# Mutational analysis of a nanobody against a bacterial transcriptional regulator

The target is a bacterial transcriptional regulator, possibly a single domain of it.

Target sequence: MSHNNDSVRNKLIEITDKGLMLKAIALNVGIDVNDLSRFKGGMECLKQSDIEVLSEYLNAVVIPQWNSVTRELSPKREISFDLLRELD

Starting nanobody, numbered sequentially along its chain: QVQLQESGGGLVQPGGSLRLSCAASGRLARILRMSWFRQAPGKEREFVAVALSGPGLTFYADSVQGRFTVSRDDAKNTVYLQMNSLKPEDTAVYYCAIRELLGGGRTRDYWGQGTQVTVSA

All structures and binding outcomes described here are computational predictions, not measurements.

## Round 1. Positions 33 and 52

The starting nanobody serves as the first template. Mutating its arginine 33 to threonine and leucine 52 to tyrosine is predicted to weaken binding. In the template, Arg33 of CDR1 hydrogen-bonds to the backbone of target Val29 and Gly30, lies against Gly30 and Val53, and forms a salt bridge with Asp50. Binder Leu52, in CDR2, rests against target Val29 and Val53.

Threonine is probably too short to replace arginine, and tyrosine may crowd the leucine site. However, the variant cannot be placed reliably on the target, and the two effects are not separable.

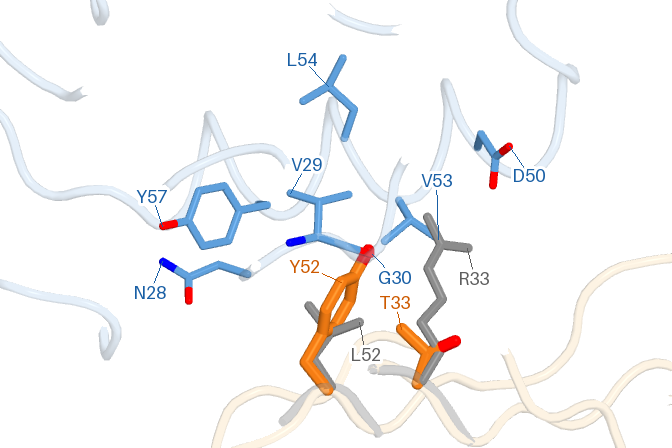
Arginine 33 to threonine and leucine 52 to tyrosine, overlaid on the template pose near target Val29, Gly30, Asp50 and Val53, with old side chains gray, new ones orange and target residues blue. Each close-up shows one of several predicted models, with close polar atoms joined by dashes; the text follows the consensus of the predictions, so the two can differ.

## Round 2. Positions 33 and 106

The calculation disfavors arginine 33 to serine combined with arginine 106 to lysine. Binder Arg106, in CDR3, only grazes target Asp32, and lysine preserves its charge. Serine has neither the reach nor the charge to pair with target Asp50, making it the likelier cause, although no dependable binding mode emerges to confirm this.

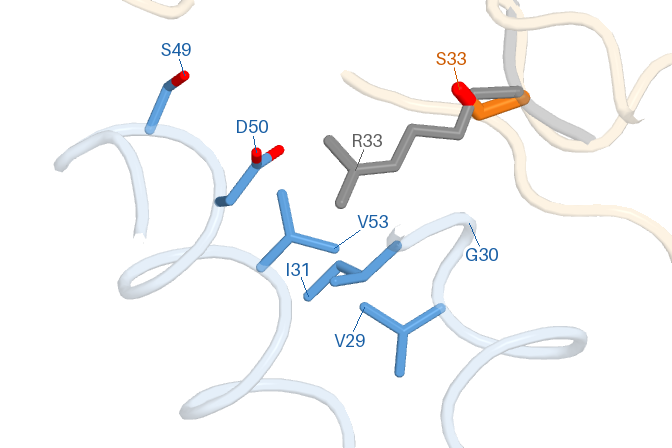
Arginine 33 to serine, overlaid on the template pose near target Val29, Gly30 and Asp50.

## Round 3. Positions 59 and 101

Changing phenylalanine 59 to leucine and leucine 101 to phenylalanine is predicted to be harmful. In the template, Phe59 of CDR2 lies against target Glu56, and Leu101 of CDR3 meets target Leu27. Both mutations preserve hydrophobic character, so shape may matter at one or both sites, but the variant's own contacts are uncertain.

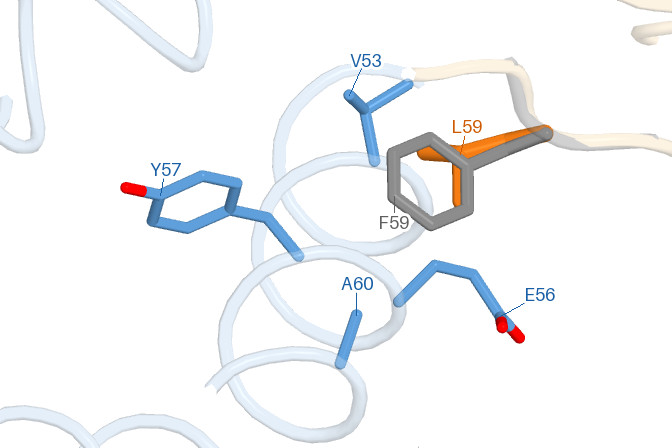
Phenylalanine 59 to leucine, overlaid on the template pose near target Val53, Glu56 and Tyr57.

## Round 4. Positions 33 and 105

Arginine 33 to isoleucine, made together with glycine 105 to serine, is predicted to diminish binding. The variant has no well-defined position on the target. In the template, Gly105 of CDR3 forms a main-chain hydrogen bond with the backbone of target Val33, which serine could in principle retain. Isoleucine cannot reproduce the polar side-chain contacts of binder Arg33, which suggests that their loss is the larger problem.

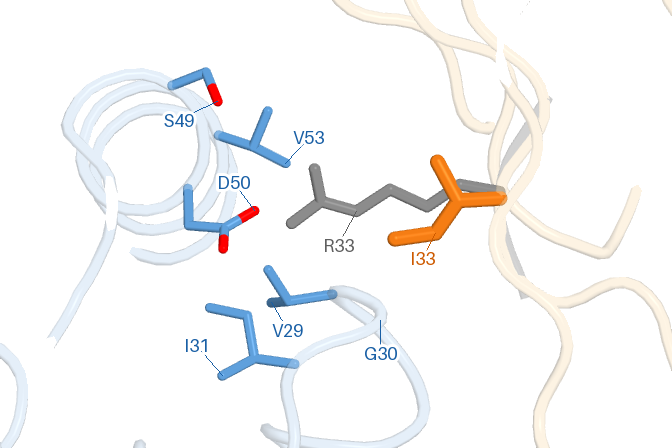
Arginine 33 to isoleucine, overlaid on the template pose near target Gly30, Asp50 and Val53.

## Round 5. Position 54

The single mutation glycine 54 to valine is predicted to strengthen binding. Gly54, in CDR2, has no persistent contact with the target, whereas valine settles against target Asn28. The branched side chain plausibly adds contact surface that glycine cannot supply. This variant becomes the template.

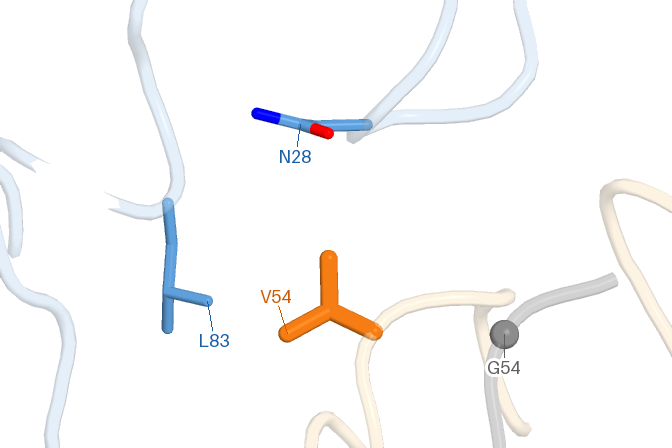
Glycine 54 to valine, with target Asn28 and Leu83.

## Round 6. Position 108

Arginine 108 to tyrosine is predicted to be deleterious. This CDR3 arginine makes no lasting contact with the target, yet the variant can no longer be positioned with confidence. The contacts do not explain the result, and Arg108 is retained.

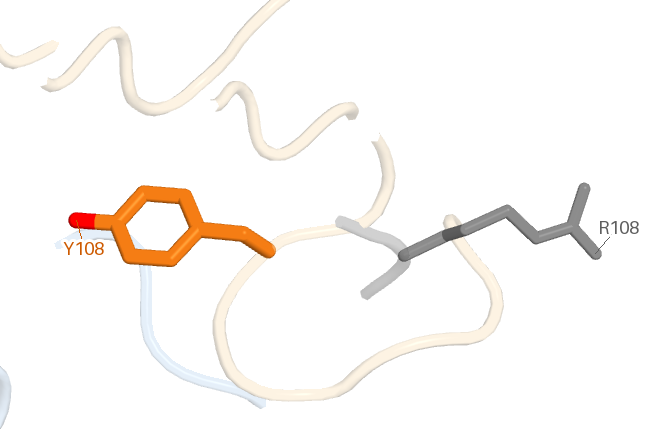
Arginine 108 to tyrosine, overlaid on the template pose, with no target residue near enough to show.

## Round 7. Positions 32, 59 and 99

Together, leucine 32 to valine, phenylalanine 59 to leucine and arginine 99 to histidine are disfavored by the calculation. In the template, Leu32 of CDR1 touches target Gly30, while Phe59 covers target Val53 and Glu56. Arg99 of CDR3 hydrogen-bonds to the backbone of target Gly30 and pairs with Asp50, much as binder Arg33 does.

Histidine is shorter and mostly uncharged, so it is unlikely to fill that role. With three mutations and an unresolved binding mode, however, the cost cannot be assigned to any one.

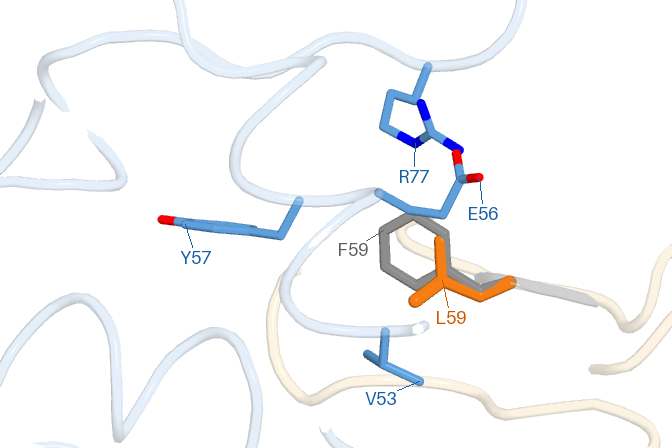
Phenylalanine 59 to leucine, overlaid on the template pose near target Val53, Glu56, Tyr57 and Arg77.

## Round 8. Positions 53 and 107

Weaker binding is predicted for serine 53 to aspartate with threonine 107 to arginine. Binder Ser53, in CDR2, only brushes target Leu27. Thr107, in CDR3, lies against target Asp32 and hydrogen-bonds to it through its own backbone. A carboxylate beside leucine may be unfavorable, or arginine may be too bulky despite complementing the charge of Asp32. The variant's placement is too uncertain to decide.

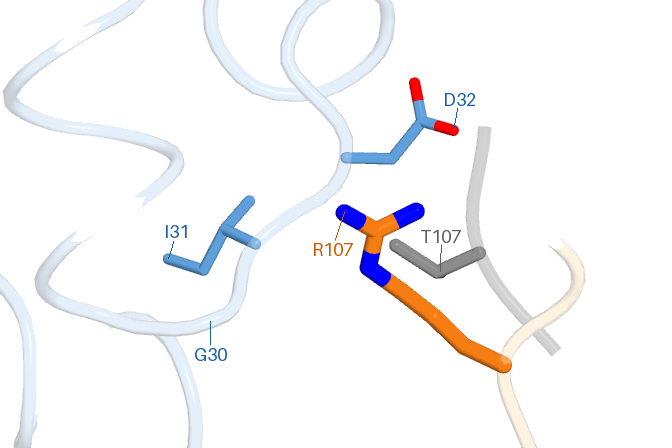
Threonine 107 to arginine, with target Gly30, Ile31 and Asp32.

## Round 9. Positions 52 and 101

Mutating leucine 52 to glutamine and leucine 101 to arginine is predicted to diminish binding. Binder position 52 exchanges its contacts with target Val29 and Val53 for a hydrogen bond to the backbone of Asn28. Position 101 leaves target Leu27 and finds no stable partner.

The nanobody shifts, bringing its framework Phe37 against target Ser49, Glu52 and Val53. Meanwhile, binder Leu32, Arg33 and Val54 lose their packing with target Gly30, Val53 and Asn28, respectively. The new contacts apparently fail to compensate for the nonpolar packing given up.

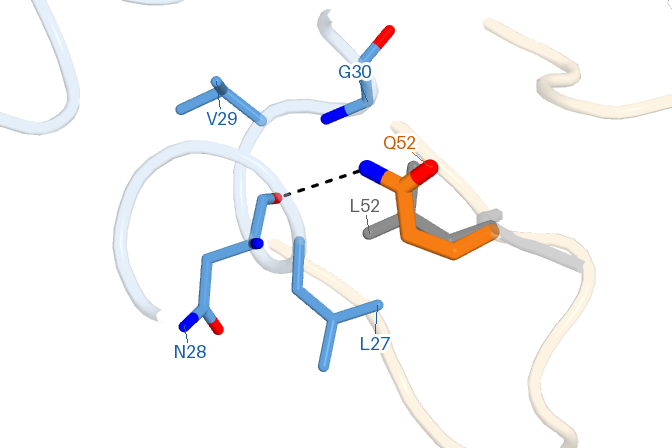
Leucine 52 to glutamine near target Asn28 and Val29, with the template overlaid on the new pose.

## Round 10. Positions 57, 103 and 107

The combination of leucine 57 to phenylalanine, glycine 103 to arginine and threonine 107 to valine is predicted to be beneficial. In CDR2, Leu57 reaches only target Tyr57, whereas the larger phenylalanine also meets target Leu83 and Leu84. Position 103, in CDR3, has no consistent contact before or after. Binder Val107 stays against target Asp32 but lacks the backbone hydrogen bond, and binder Arg106 now rests against that aspartate too.

The broader hydrophobic contact is a plausible contributor, although it is not tested alone. All three mutations enter the template.

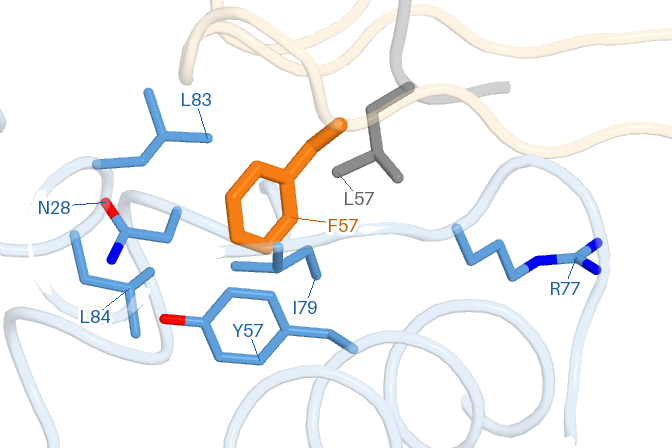
Leucine 57 to phenylalanine, with target Tyr57, Leu83 and Leu84.

## Round 11. Positions 57 and 109

Phenylalanine 57 to lysine, paired with aspartate 109 to glutamate, is predicted to boost binding. Lysine gives up target Tyr57, Leu83 and Leu84 without gaining a regular partner, while Glu109 in CDR3 preserves the salt bridge to target Lys47. The pose shifts: framework Phe47 meets target Ser49, and the backbone hydrogen bond from binder position 107 to target Asp32 returns. Binder Arg33, Leu52 and Val54 lose contact with target Val53, Val29 and Asn28, respectively.

The longer glutamate may suit the new orientation, but neither mutation can be credited alone, and the phenylalanine's hydrophobic patch appears dispensable. Both mutations are carried forward.

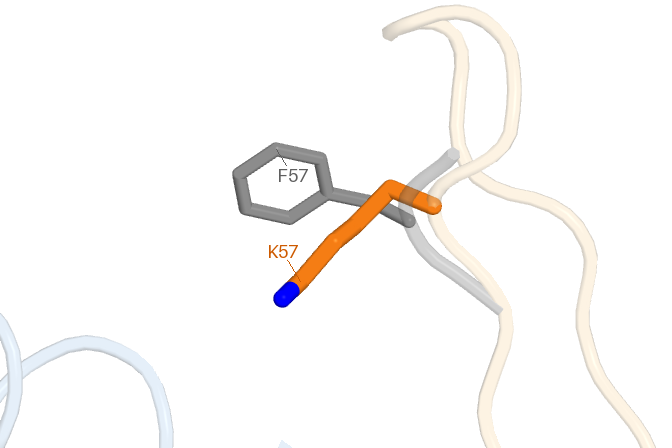
Phenylalanine 57 to lysine, with the previous template overlaid on the new pose and no target residue near enough to show.

## Round 12. Positions 29 and 108

Alanine 29 to phenylalanine with arginine 108 to tyrosine is predicted to be harmful. Neither binder position, in CDR1 and CDR3 respectively, engages the target consistently before or after mutation. Binder Arg106 does lose its contact with target Asp32. Since Tyr108 is also disfavored alone in round 6, an indirect effect on CDR3 is possible.

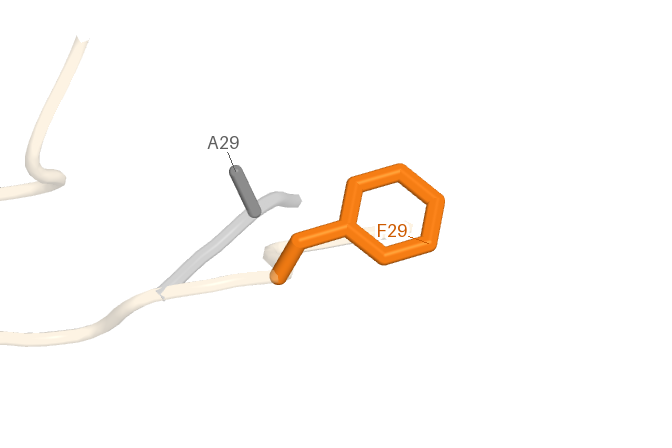
Alanine 29 to phenylalanine, with no target residue near enough to show.

## Round 13. Positions 29 and 33

Combining alanine 29 to phenylalanine with arginine 33 to asparagine is predicted to weaken binding greatly. No reliable arrangement of the complex is found. In the template, Ala29 has no regular partner, but Arg33 still engages target Asp50 and the backbone of Val29 and Gly30. Asparagine can donate hydrogen bonds but is short and neutral, so loss of this network is the likeliest explanation.

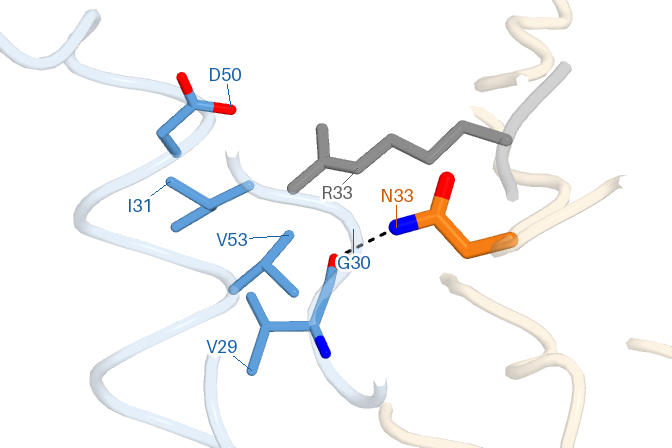
Arginine 33 to asparagine, with target Val29, Gly30 and Asp50.

## Round 14. Positions 59 and 105

The calculation favors phenylalanine 59 to methionine together with glycine 105 to tyrosine. The flexible methionine keeps the contacts with target Val53 and Glu56 and extends to Glu52. Tyr105 retains the main-chain hydrogen bond to target Val33 and now also lies against target Lys23 and Val33. Each mutation adds packing while preserving existing contacts, so either or both may contribute. The pair joins the template.

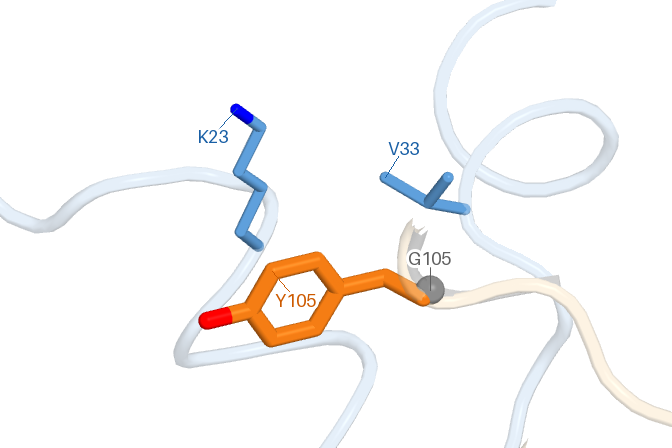
Glycine 105 to tyrosine, with target Lys23 and Val33.

## Round 15. Positions 33, 59 and 105

Arginine 33 to glutamine, with the reversions methionine 59 to phenylalanine and tyrosine 105 to glycine, is predicted to be strongly deleterious. The reversions presumably surrender the packing just gained at target Glu52 and Lys23. Yet earlier templates adopt a defined pose with Phe59 and Gly105, and this variant does not. That points to glutamine, whose neutral amide cannot form the salt bridge with target Asp50.

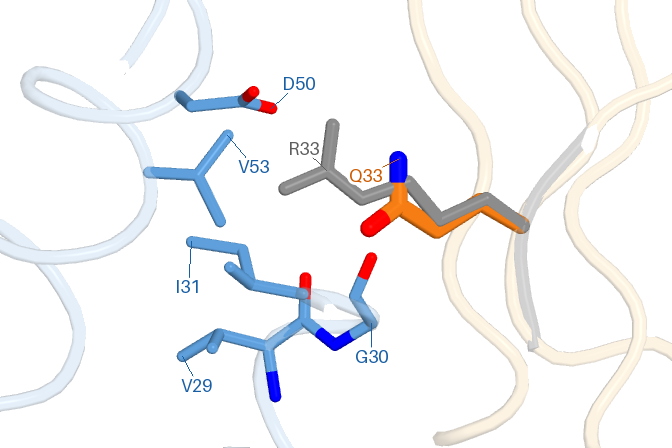
Arginine 33 to glutamine, overlaid on the template pose near target Val29, Gly30 and Asp50.

## Round 16. Positions 99 and 106

Changing arginine 99 to leucine and arginine 106 to threonine is predicted to diminish binding sharply. In the template, Arg99 engages target Asp50 and the Gly30 backbone, although it sits near the like charge of target Lys47. Binder Arg106 by now touches target Asp32 and Asn34 and forms a salt bridge with the aspartate. The variant's pose is unresolved, but losing these salt bridges probably outweighs any relief of repulsion.

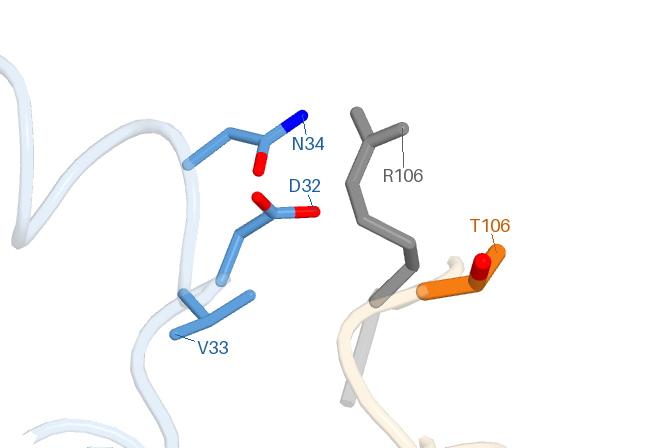
Arginine 106 to threonine, overlaid on the template pose near target Asp32, Val33 and Asn34.

## The final design and the preferences of the target

The best design is the template from round 14, which differs from the start by Val54, Lys57, Met59, Arg103, Tyr105, Val107 and Glu109. It is predicted to bind far better than the starting nanobody, with moderate confidence in the modelled interface.

Final sequence: QVQLQESGGGLVQPGGSLRLSCAASGRLARILRMSWFRQAPGKEREFVAVALSVPGKTMYADSVQGRFTVSRDDAKNTVYLQMNSLKPEDTAVYYCAIRELLRGYRVREYWGQGTQVTVSA

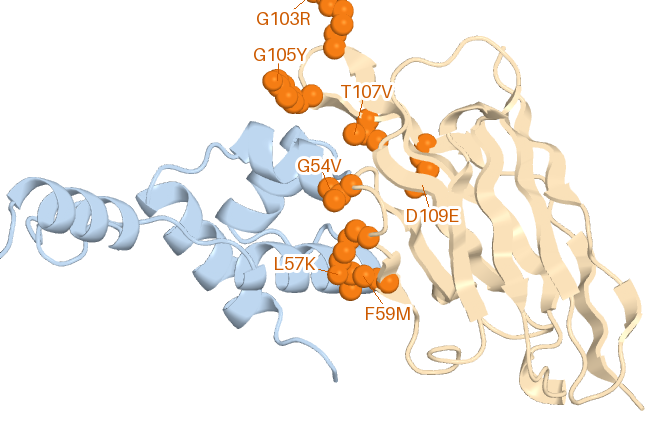
The final complex, with the target pale blue, the binder pale orange and side chains that differ from the start as orange spheres.

The predictions favor arginine at binder positions 33 and 99, where a long, positive side chain reaches both target Asp50 and the loop backbone around Gly30. Every variant replacing either arginine is disfavored, although each also carries other mutations. Complementary charges surround this core in the final model: binder Arg106 pairs with target Asp32, Glu109 with target Lys47, and Lys57, initially without a partner, with target Glu56.

For packing, the predictions favor keeping binder Leu32 and Leu101 against target Leu27, and Leu52 against target Val53. They also favor the pair of Met59, along the target helix bearing Glu52 to Glu56, and Tyr105, beside target Lys23 and Val33, with the backbone hydrogen bonds of binder positions 105 and 107 intact. Valine at position 54 is the only mutation predicted to be helpful in isolation, though its contact with target Asn28 does not persist.

The calculations argue against short or neutral replacements for the central arginines, against making binder positions 52 and 101 polar together, and against tyrosine at position 108, even though that residue makes no lasting contact with the target.